Substitutions in an antibody Fv against an HPr family phosphocarrier protein

The target is a bacterial HPr family phosphocarrier protein: MKEFKYVITDAEGIHARPAGELVKAAKEFSSKITITKDGKSGDCKKIFGVMALAVKCGNEVTITVEGEDEEAAAAKIEEFMKSNM

The starting Fv, numbered sequentially along each chain: VH: EVQLVQSGAEVKKPGASVKVSCKASGYTYDHYLAHWVRQAPGQGLEWIGGILVSIGLIKYRQKFQGRVTMTADTSTSTVYMELSSLRSEDTAVYYCAREDFVILPGQSDELSEVWGQGTLVTVSS VL: DVQVTQSPSSLSASVGDRVTITCRSSQSTEDLSGLIELSWYLHKPGKAPQLLIYEASNRASGVPDRFSGSGSGTDFTLTISSLQPEDFATYYCMQHVLFRSTFGQGTKVEIK

The predicted pose of the binder on its target:
């Protein structure tokens, strides 16, 4: 299991477009990918799983990755979030 | 498991309004999409609208825009659909449905969709 | 609103038959994440609708493997490989892109 935290810097938070792109990146991997804010978790492979968390600019999220490709998935998702969120 | 219990049958006159409730029982969160769907006699299923409760995102089918209002009360785990300016063609069974996005410890992470039992609304003069 | 059209509107079949139902959406069913947001439902009188297939081809939990979905873009197919007595019902496809949903008009599958 791999886990990292990230503070959202996008002024609009995780809105529909970045949520869709995050989901698209997550779907490249077979690992289970979970996004957590304030103890509530969503499936990172579902756009509503991400959007329902209502993540705002300055909020910290935790990404949890578990599976055979977890190392590559965690690295890719962290890179994606730093570049786009 | 979550179950949805809807309010009882209603008989209304044309021009009135109806408000149907849909209460979730069991352990639930506010991270869900709720829908309302109806079936008039001899007709197919018709989506009315939906609400993504945690962010207050509400969408209605265009034909209901201006006549329908959806609300949620997270303290009672209840969603509501109110339809105004009722007509005889609004006679239907009204269903609520809910899709949860929260992954709980010990819960399946498979897609979960739950439906209420339906509420018959009859509009007659 | 997106238009969704099913074919046929009704059919008669016997137990054991292969049944195919088609669905066409007036717009792409792909959401912002690239998922195909097209589902199939079964509905019997007096009961709530039942989800059979989501994301065009994934069976919902507990749905028998005789049900399969296929298609992409705007054109989709539900197949029942060997019809069983409990499968006589009305079937609906539904698109649900961008927080909005549209049902097809339904396909009634009746016993011959």
């Amino acid at each position: 299991m791999k886990e990292f935290k990230y503070v959202i810097t996008d002024a609009e938070g995780i809105h529909a477009r970045p949520a869709g792109e995050l989901v698209k990146a997550a779907k490249e991997f077979s690992s289970k990918i979970t996004i957590t804010k304030d103890g509530k978790s969503g499936d990172c492979k579902k756009i509503f799983g991400v959007m329902a968390l209502a993540v705002k600019c300055g909020n910290e999220v935790t990404i949890t990755v578990e599976g055979e490709d977890e190392e590559a998935a965690a690295a890719k998702i962290e890179e994606f979030m730093k570049s786009n969120m | 498991e979550v179950q949805l219990v809807q309010s009882g049958a209603e008989v209304k006159k044309p021009g009135a309004s109806v408000k149907v409730s849909c209460k979730a029982s069991g352990y639930t969160y506010d991270h869900y999409l709720a829908h309302w769907v109806r079936q008039a006699p001899g007709q197919g299923l018709e989506w009315i609208g939906g609400i993504l409760v945690s962010i207050g995102l509400i969408k209605y089918r265009q034909k209901f825009q201006g006549r329908v209002t959806m609300t949620a009360d997270t303290s009672t785990s209840t969603v509501y659909m109110e339809l105004s300016s009722l007509r005889s063609e609004d006679t239907a069974v009204y269903y609520c449905a809910r899709e949860d996005f929260v992954i709980l410890p010990g819960q399946s992470d498979e897609l979960s969709e739950v439906w209420g039992q339906g509420t018959l609304v009859t509009v007659s003069s | 609103d997106v238009q969704v059209t099913q074919s046929p509107s009704s059919l008669s079949a016997s137990v054991g038959d292969r049944v195919t139902i088609t669905c066409r959406s007036s717009q792409s069913t792909e959401d912002l994440s690239g998922l195909i947001e097209l589902s199939w439902y079964l509905h019997k009188p007096g009961k709530a609708p039942q989800l059979l297939i989501y994301e065009a081809s994934n069976r919902a939990s507990g749905v028998p493997d005789r049900f399969s979905g296929s298609g992409s873009g705007t054109d989709f197919t539900l197949t029942i490989s060997s019809l069983q007595p409990e499968d006589f019902a009305t079937y609906y496809c539904m698109q649900h892109v961008l927080f909005r949903s549209t049902f097809g008009q339904g396909t009634k599958v009746e016993i011959k």

All structures and binding effects described here are computational predictions, and none was measured experimentally.

1. Problem: With the starting Fv as the baseline, what does light-chain L98F do? Solution: It is predicted to be tolerated, and the baseline stays unchanged. Neither leucine nor phenylalanine at this CDR-L3 position keeps steady contact with the target. Elsewhere, heavy-chain S54 settles against target A52 and heavy-chain L111 against target K46, with no clear benefit.

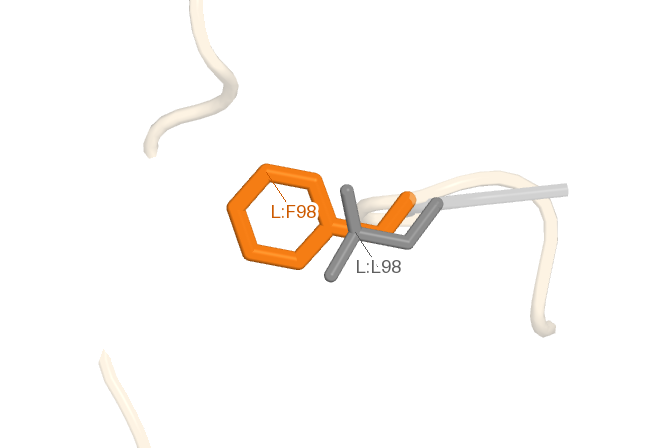
Light-chain L98F is shown with the old side chain in gray and the new in orange, while target residues, blue in the close-ups, are too distant to appear. In every panel, a dashed line is a polar contact in that particular model; the description keeps to bonds found in a majority of the models.

2. Problem: What follows from heavy-chain V102L in CDR-H3? Solution: The design is expected to bind about as well as the baseline and is not kept. Valine only grazes target S41, whereas the longer leucine reaches target K40. Heavy-chain S54 gains packing with target A52 while heavy-chain L33 loses target F48, so the changes may offset one another.

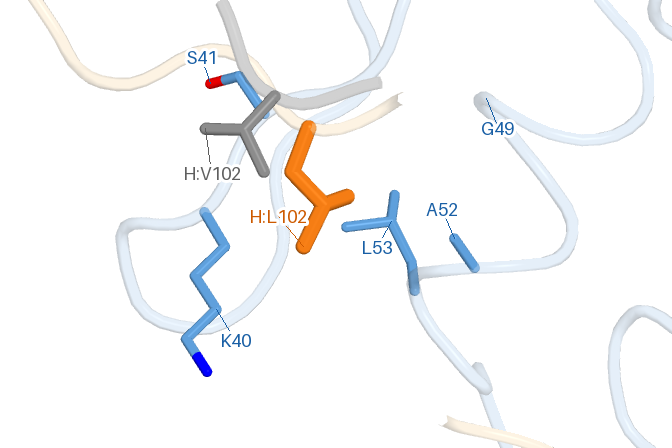
Heavy-chain V102L is shown with target K40, S41, G49, A52 and L53.

3. Problem: How does heavy-chain L52M fare together with light-chain L98F and F99L? Solution: The combination is predicted to be advantageous and becomes the baseline. In CDR-H2, the flexible methionine keeps leucine's contact with target F48 and also reaches target A52. Light-chain F98 still has no steady partner, light-chain L99 only brushes target F48 where phenylalanine rested against it, and heavy-chain L33 loses that same residue. Methionine's reach is a plausible explanation, but no single substitution can be credited.

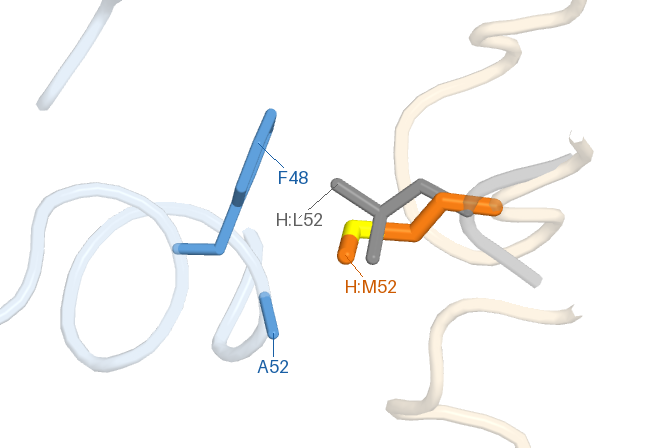
Heavy-chain L52M is shown beside target F48 and A52.

4. Problem: What is the effect of heavy-chain F101I in CDR-H3? Solution: A weaker binder is expected, so the baseline stands. Phenylalanine lies against target F48, and isoleucine keeps that contact while adding target A52. A branched aliphatic side chain may fit the target's aromatic ring less well than another ring does, even though it touches an extra neighbor.

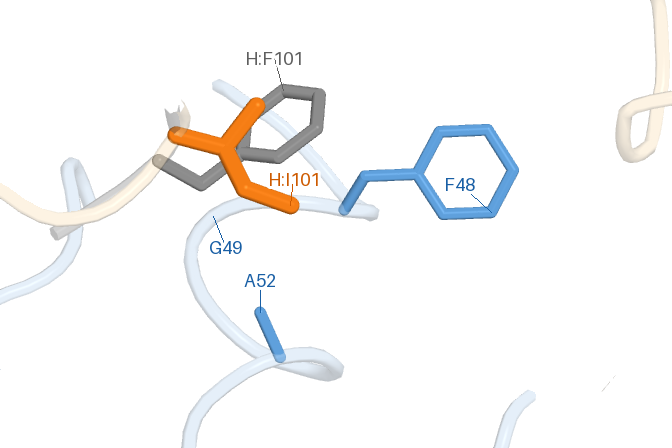
Heavy-chain F101I appears with target F48, G49 and A52.

5. Problem: How does the baseline respond to light-chain S33Q in CDR-L1? Solution: The substitution is predicted to be damaging and is dropped. Like serine, glutamine touches target G20 and V23, and it adds a backbone hydrogen bond to target K27. However, neighboring light-chain L32 loses target A16 and I47. The longer side chain may shift the loop along the target helix, sacrificing useful nonpolar packing.

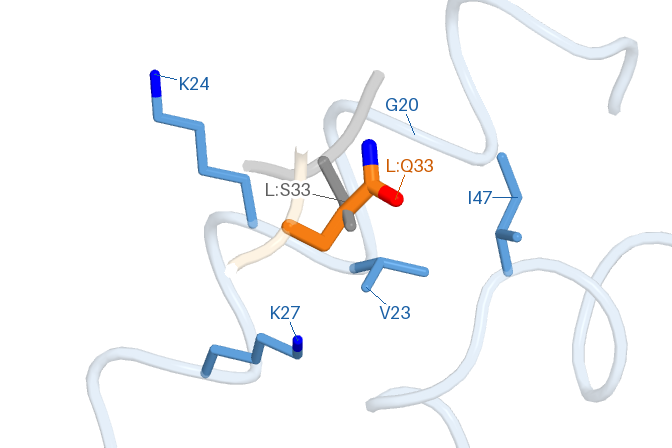
Light-chain S33Q is shown with target G20, V23, K24, K27 and I47.

6. Problem: What happens with heavy-chain F101R? Solution: This design is expected to be a weaker binder, and phenylalanine stays. Arginine still lies against target F48, so the contacts alone do not explain the result. Its charged group may be costly to bury on this nonpolar patch.

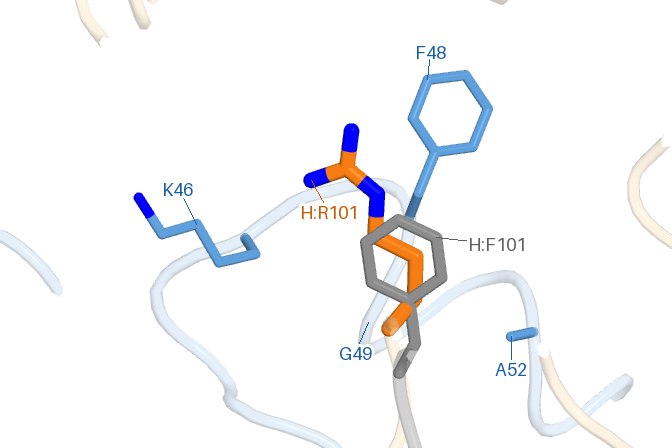
Heavy-chain F101R appears with target K46, F48, G49 and A52.

7. Problem: What does heavy-chain F101N do? Solution: It is predicted to be damaging and is set aside. Asparagine retains the contact with target F48, but hydrogen bonds disappear between heavy-chain H31 and the target A52 backbone, and between the backbones of heavy-chain I103 and target S41. Light-chain L32 also loses target I47. Taken with isoleucine and arginine, this suggests that the aromatic ring supplies a fit the replacements lack.

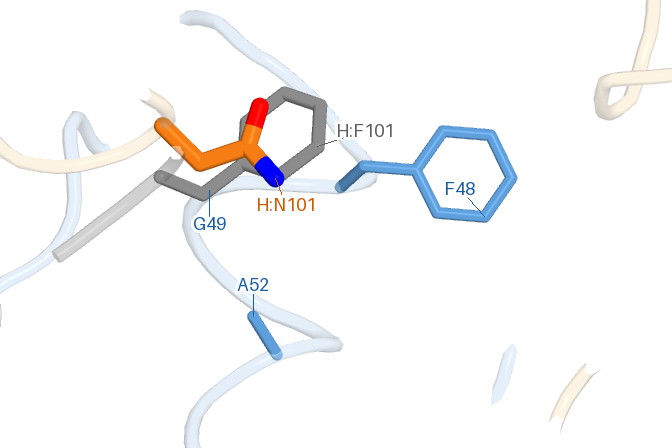
Heavy-chain F101N is shown near target F48, G49 and A52.

8. Problem: What follows from heavy-chain H31G in CDR-H1? Solution: The design is expected to be a much stronger binder and becomes the baseline. Histidine contacts target K40, A52 and L53 and hydrogen-bonds to the A52 backbone, whereas glycine only skims A52. Meanwhile, heavy-chain V102 gains target A52 and heavy-chain P105 gains target G39. Removing the bulky ring may let CDR-H3 seat more closely, which would mean that even a well-connected side chain can obstruct a better arrangement.

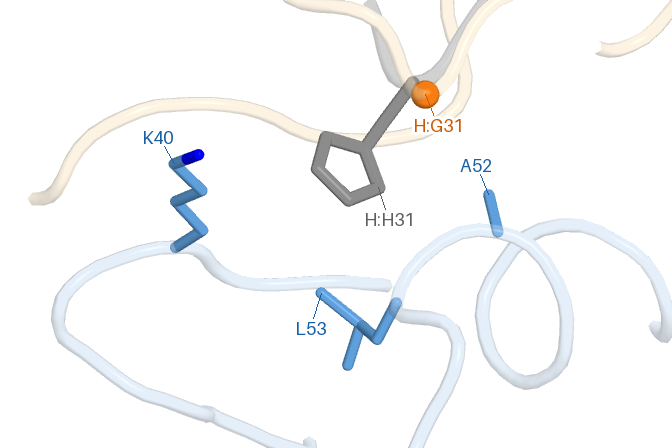
Heavy-chain H31G is shown with target K40, A52 and L53.

9. Problem: How does heavy-chain V102I fare on this baseline? Solution: It is predicted to be tolerated, with no clear gain, so valine remains. Valine now nestles against target K40, A52 and L53. Isoleucine preserves these contacts and adds target S41. Both side chains are nonpolar and beta-branched, and valine apparently fills the site well enough.

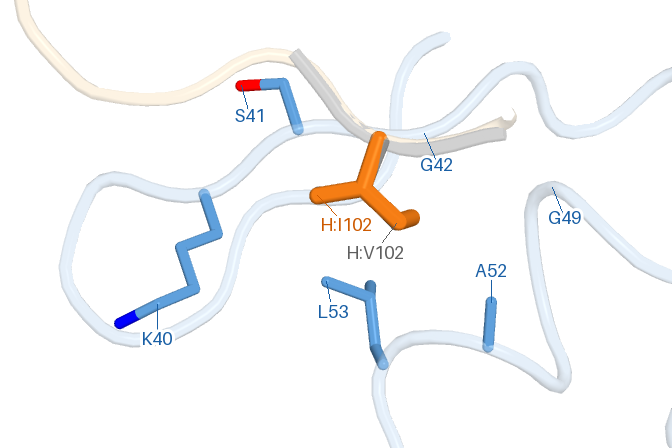
Heavy-chain V102I appears among target K40, S41, G42, G49, A52 and L53.

10. Problem: What is the effect of light-chain S33Y? Solution: The expected result is a weaker binder, which is not carried forward. Tyrosine keeps target G20 but trades target V23 for I47, and light-chain E55 gains a salt bridge with target K27. Across the interface, heavy-chain M52 loses target A52, heavy-chain S54 loses its hydrogen bond to that residue's backbone, and heavy-chain I55 loses target A54. As with glutamine, extra bulk against the helix seems to unsettle contacts elsewhere.

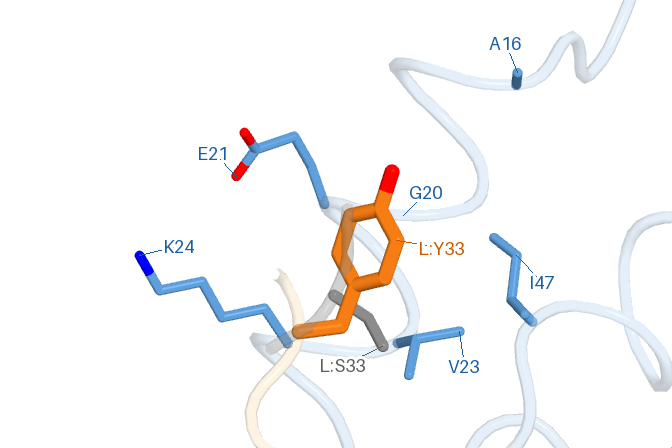
Light-chain S33Y is shown with target A16, G20, E21, V23, K24 and I47.

11. Problem: What happens with heavy-chain V102S? Solution: The substitution is predicted to be severely damaging, and the baseline stands. Serine gives up valine's packing with target K40, A52 and L53 and scarcely reaches target S41. Heavy-chain P105 also loses target G39. A salt bridge from heavy-chain D30 to target K40 and contacts from heavy-chain I103 to target G42 and D43 form but do not compensate. Since leucine and isoleucine are tolerated on their respective baselines, this position probably needs nonpolar bulk.

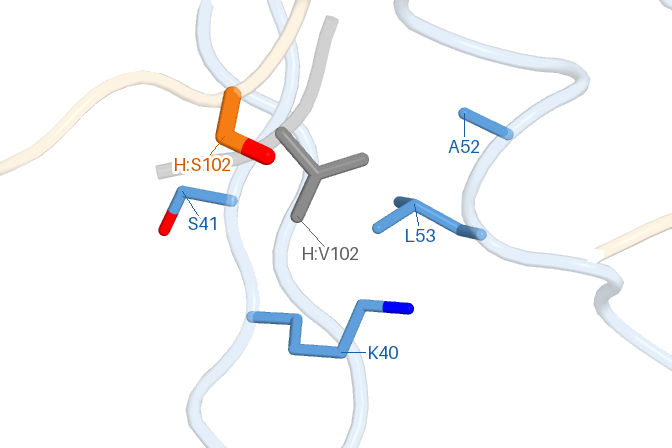
Heavy-chain V102S appears with target K40, S41, A52 and L53.

12. Problem: What does light-chain H96R in CDR-L3 do? Solution: It is predicted to be advantageous and joins the baseline. Neither histidine nor arginine touches the target steadily. Nearby light-chain F98 gains target I47, while heavy-chain L57 loses target F48. Direct contacts do not explain the improvement, though arginine may alter how its loop is presented.

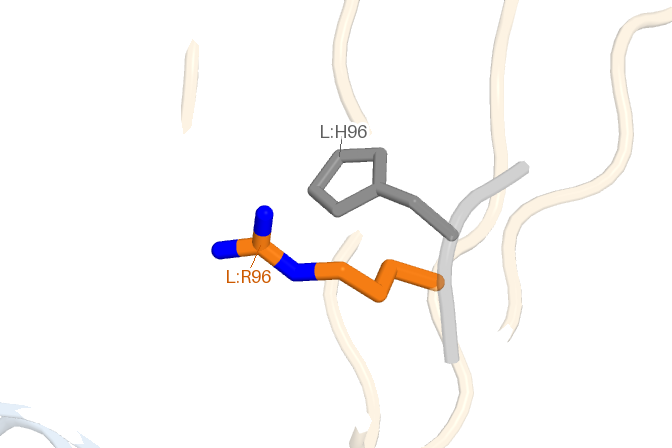
Light-chain H96R is shown with no target residue near enough to be drawn.

13. Problem: How do heavy-chain I55V and F101R fare together with light-chain V97Q? Solution: The design is expected to be a much weaker binder, and none of the substitutions is kept. In CDR-H2, the shorter valine holds target A54 but loses target M51, which heavy-chain M52 picks up. Arginine keeps target F48 but lacks phenylalanine's contacts with target K46 and G49. Light-chain position 97 has no steady partner either way. Heavy-chain L104 and P105 also lose target K40 and G39, respectively. Heavy-chain F101R probably contributes, given design 6, but the loss cannot be apportioned.

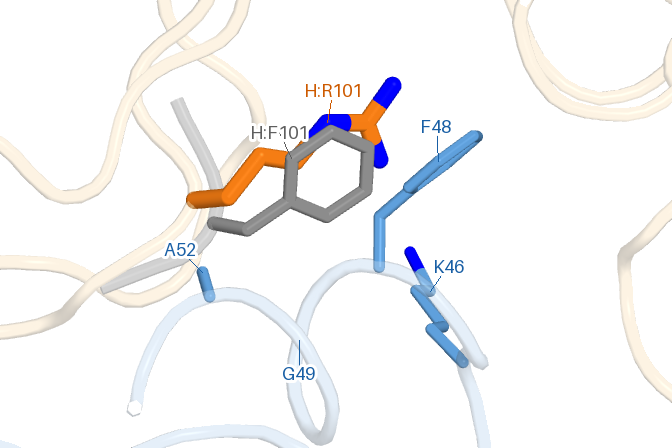
Heavy-chain F101R is shown beside target K46, F48, G49 and A52.

14. Problem: What follows from heavy-chain D109L in CDR-H3? Solution: This substitution is predicted to be damaging, so aspartate stays. Its carboxylate forms a salt bridge with target K32, whereas leucine finds no lasting partner. Light-chain S33 also loses target G20. The missing charge pair is the simplest likely cause.

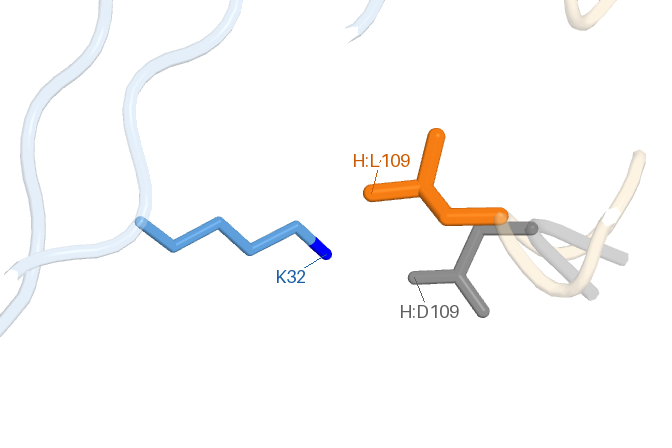
Heavy-chain D109L appears with target K32.

15. Problem: What is the effect of light-chain F98L? Solution: A weaker binder is expected, and phenylalanine is retained. On this baseline the ring spans target A16, I47, F48 and M51, while leucine reaches only I47. The two residues perform alike in design 1, where neither engages the target, so the ring's value seems to depend on the surrounding substitutions bringing it into place.

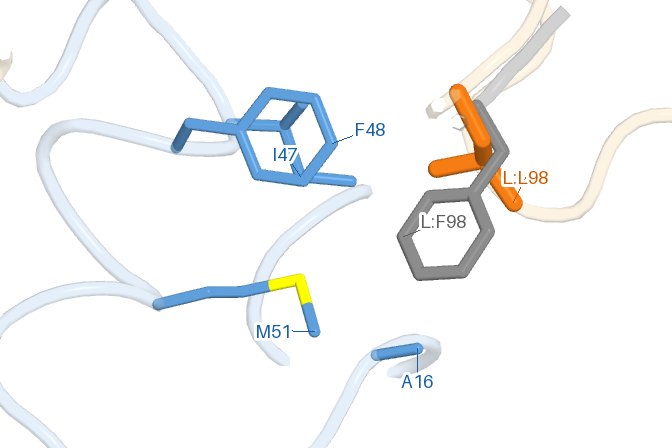
Light-chain F98L is shown with target A16, I47, F48 and M51.

The best overall is design 12, which carries heavy-chain H31G and L52M with light-chain H96R, L98F and F99L. It is expected to be a much stronger binder than the starting Fv, and its interface is modelled with confidence.

Its sequence is: VH: EVQLVQSGAEVKKPGASVKVSCKASGYTYDGYLAHWVRQAPGQGLEWIGGIMVSIGLIKYRQKFQGRVTMTADTSTSTVYMELSSLRSEDTAVYYCAREDFVILPGQSDELSEVWGQGTLVTVSS VL: DVQVTQSPSSLSASVGDRVTITCRSSQSTEDLSGLIELSWYLHKPGKAPQLLIYEASNRASGVPDRFSGSGSGTDFTLTISSLQPEDFATYYCMQRVFLRSTFGQGTKVEIK

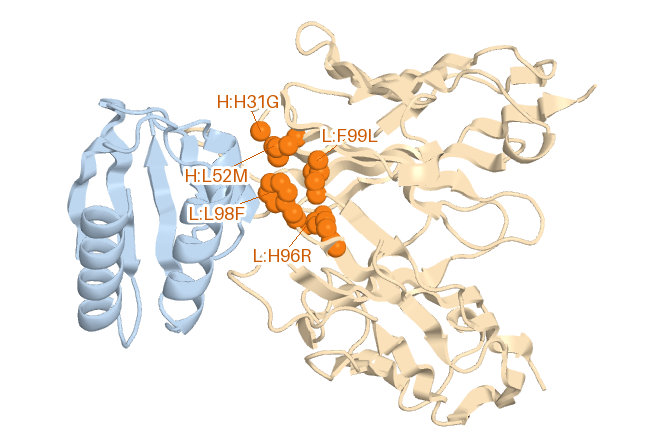
The whole final complex is shown with the target in pale blue, the binder in pale orange and the side chains that differ from the start as orange spheres.

Against this target, the predictions favor nonpolar coverage of the helical patch formed by target I47, F48, M51 and A52. Phenylalanine is preferred at heavy-chain 101 and, once it reaches the target, at light-chain 98. Heavy-chain M52 and I55 and light-chain L35 and L99 complete the coverage, although their individual contributions are not isolated. Heavy-chain 102 suits a branched nonpolar side chain against target K40, A52 and L53.

Around that core, the predictions favor glycine at heavy-chain 31, a small residue such as serine at light-chain 33, arginine at light-chain 96, and aspartate at heavy-chain 109 to pair with target K32. The best model also keeps hydrogen bonds from heavy-chain S54 and I103 to the backbones of target A52 and S41, respectively. The predictions argue against replacing either aromatic ring, placing a small polar residue at heavy-chain 102, adding bulk at light-chain 33 or heavy-chain 31, and removing the charge at heavy-chain 109.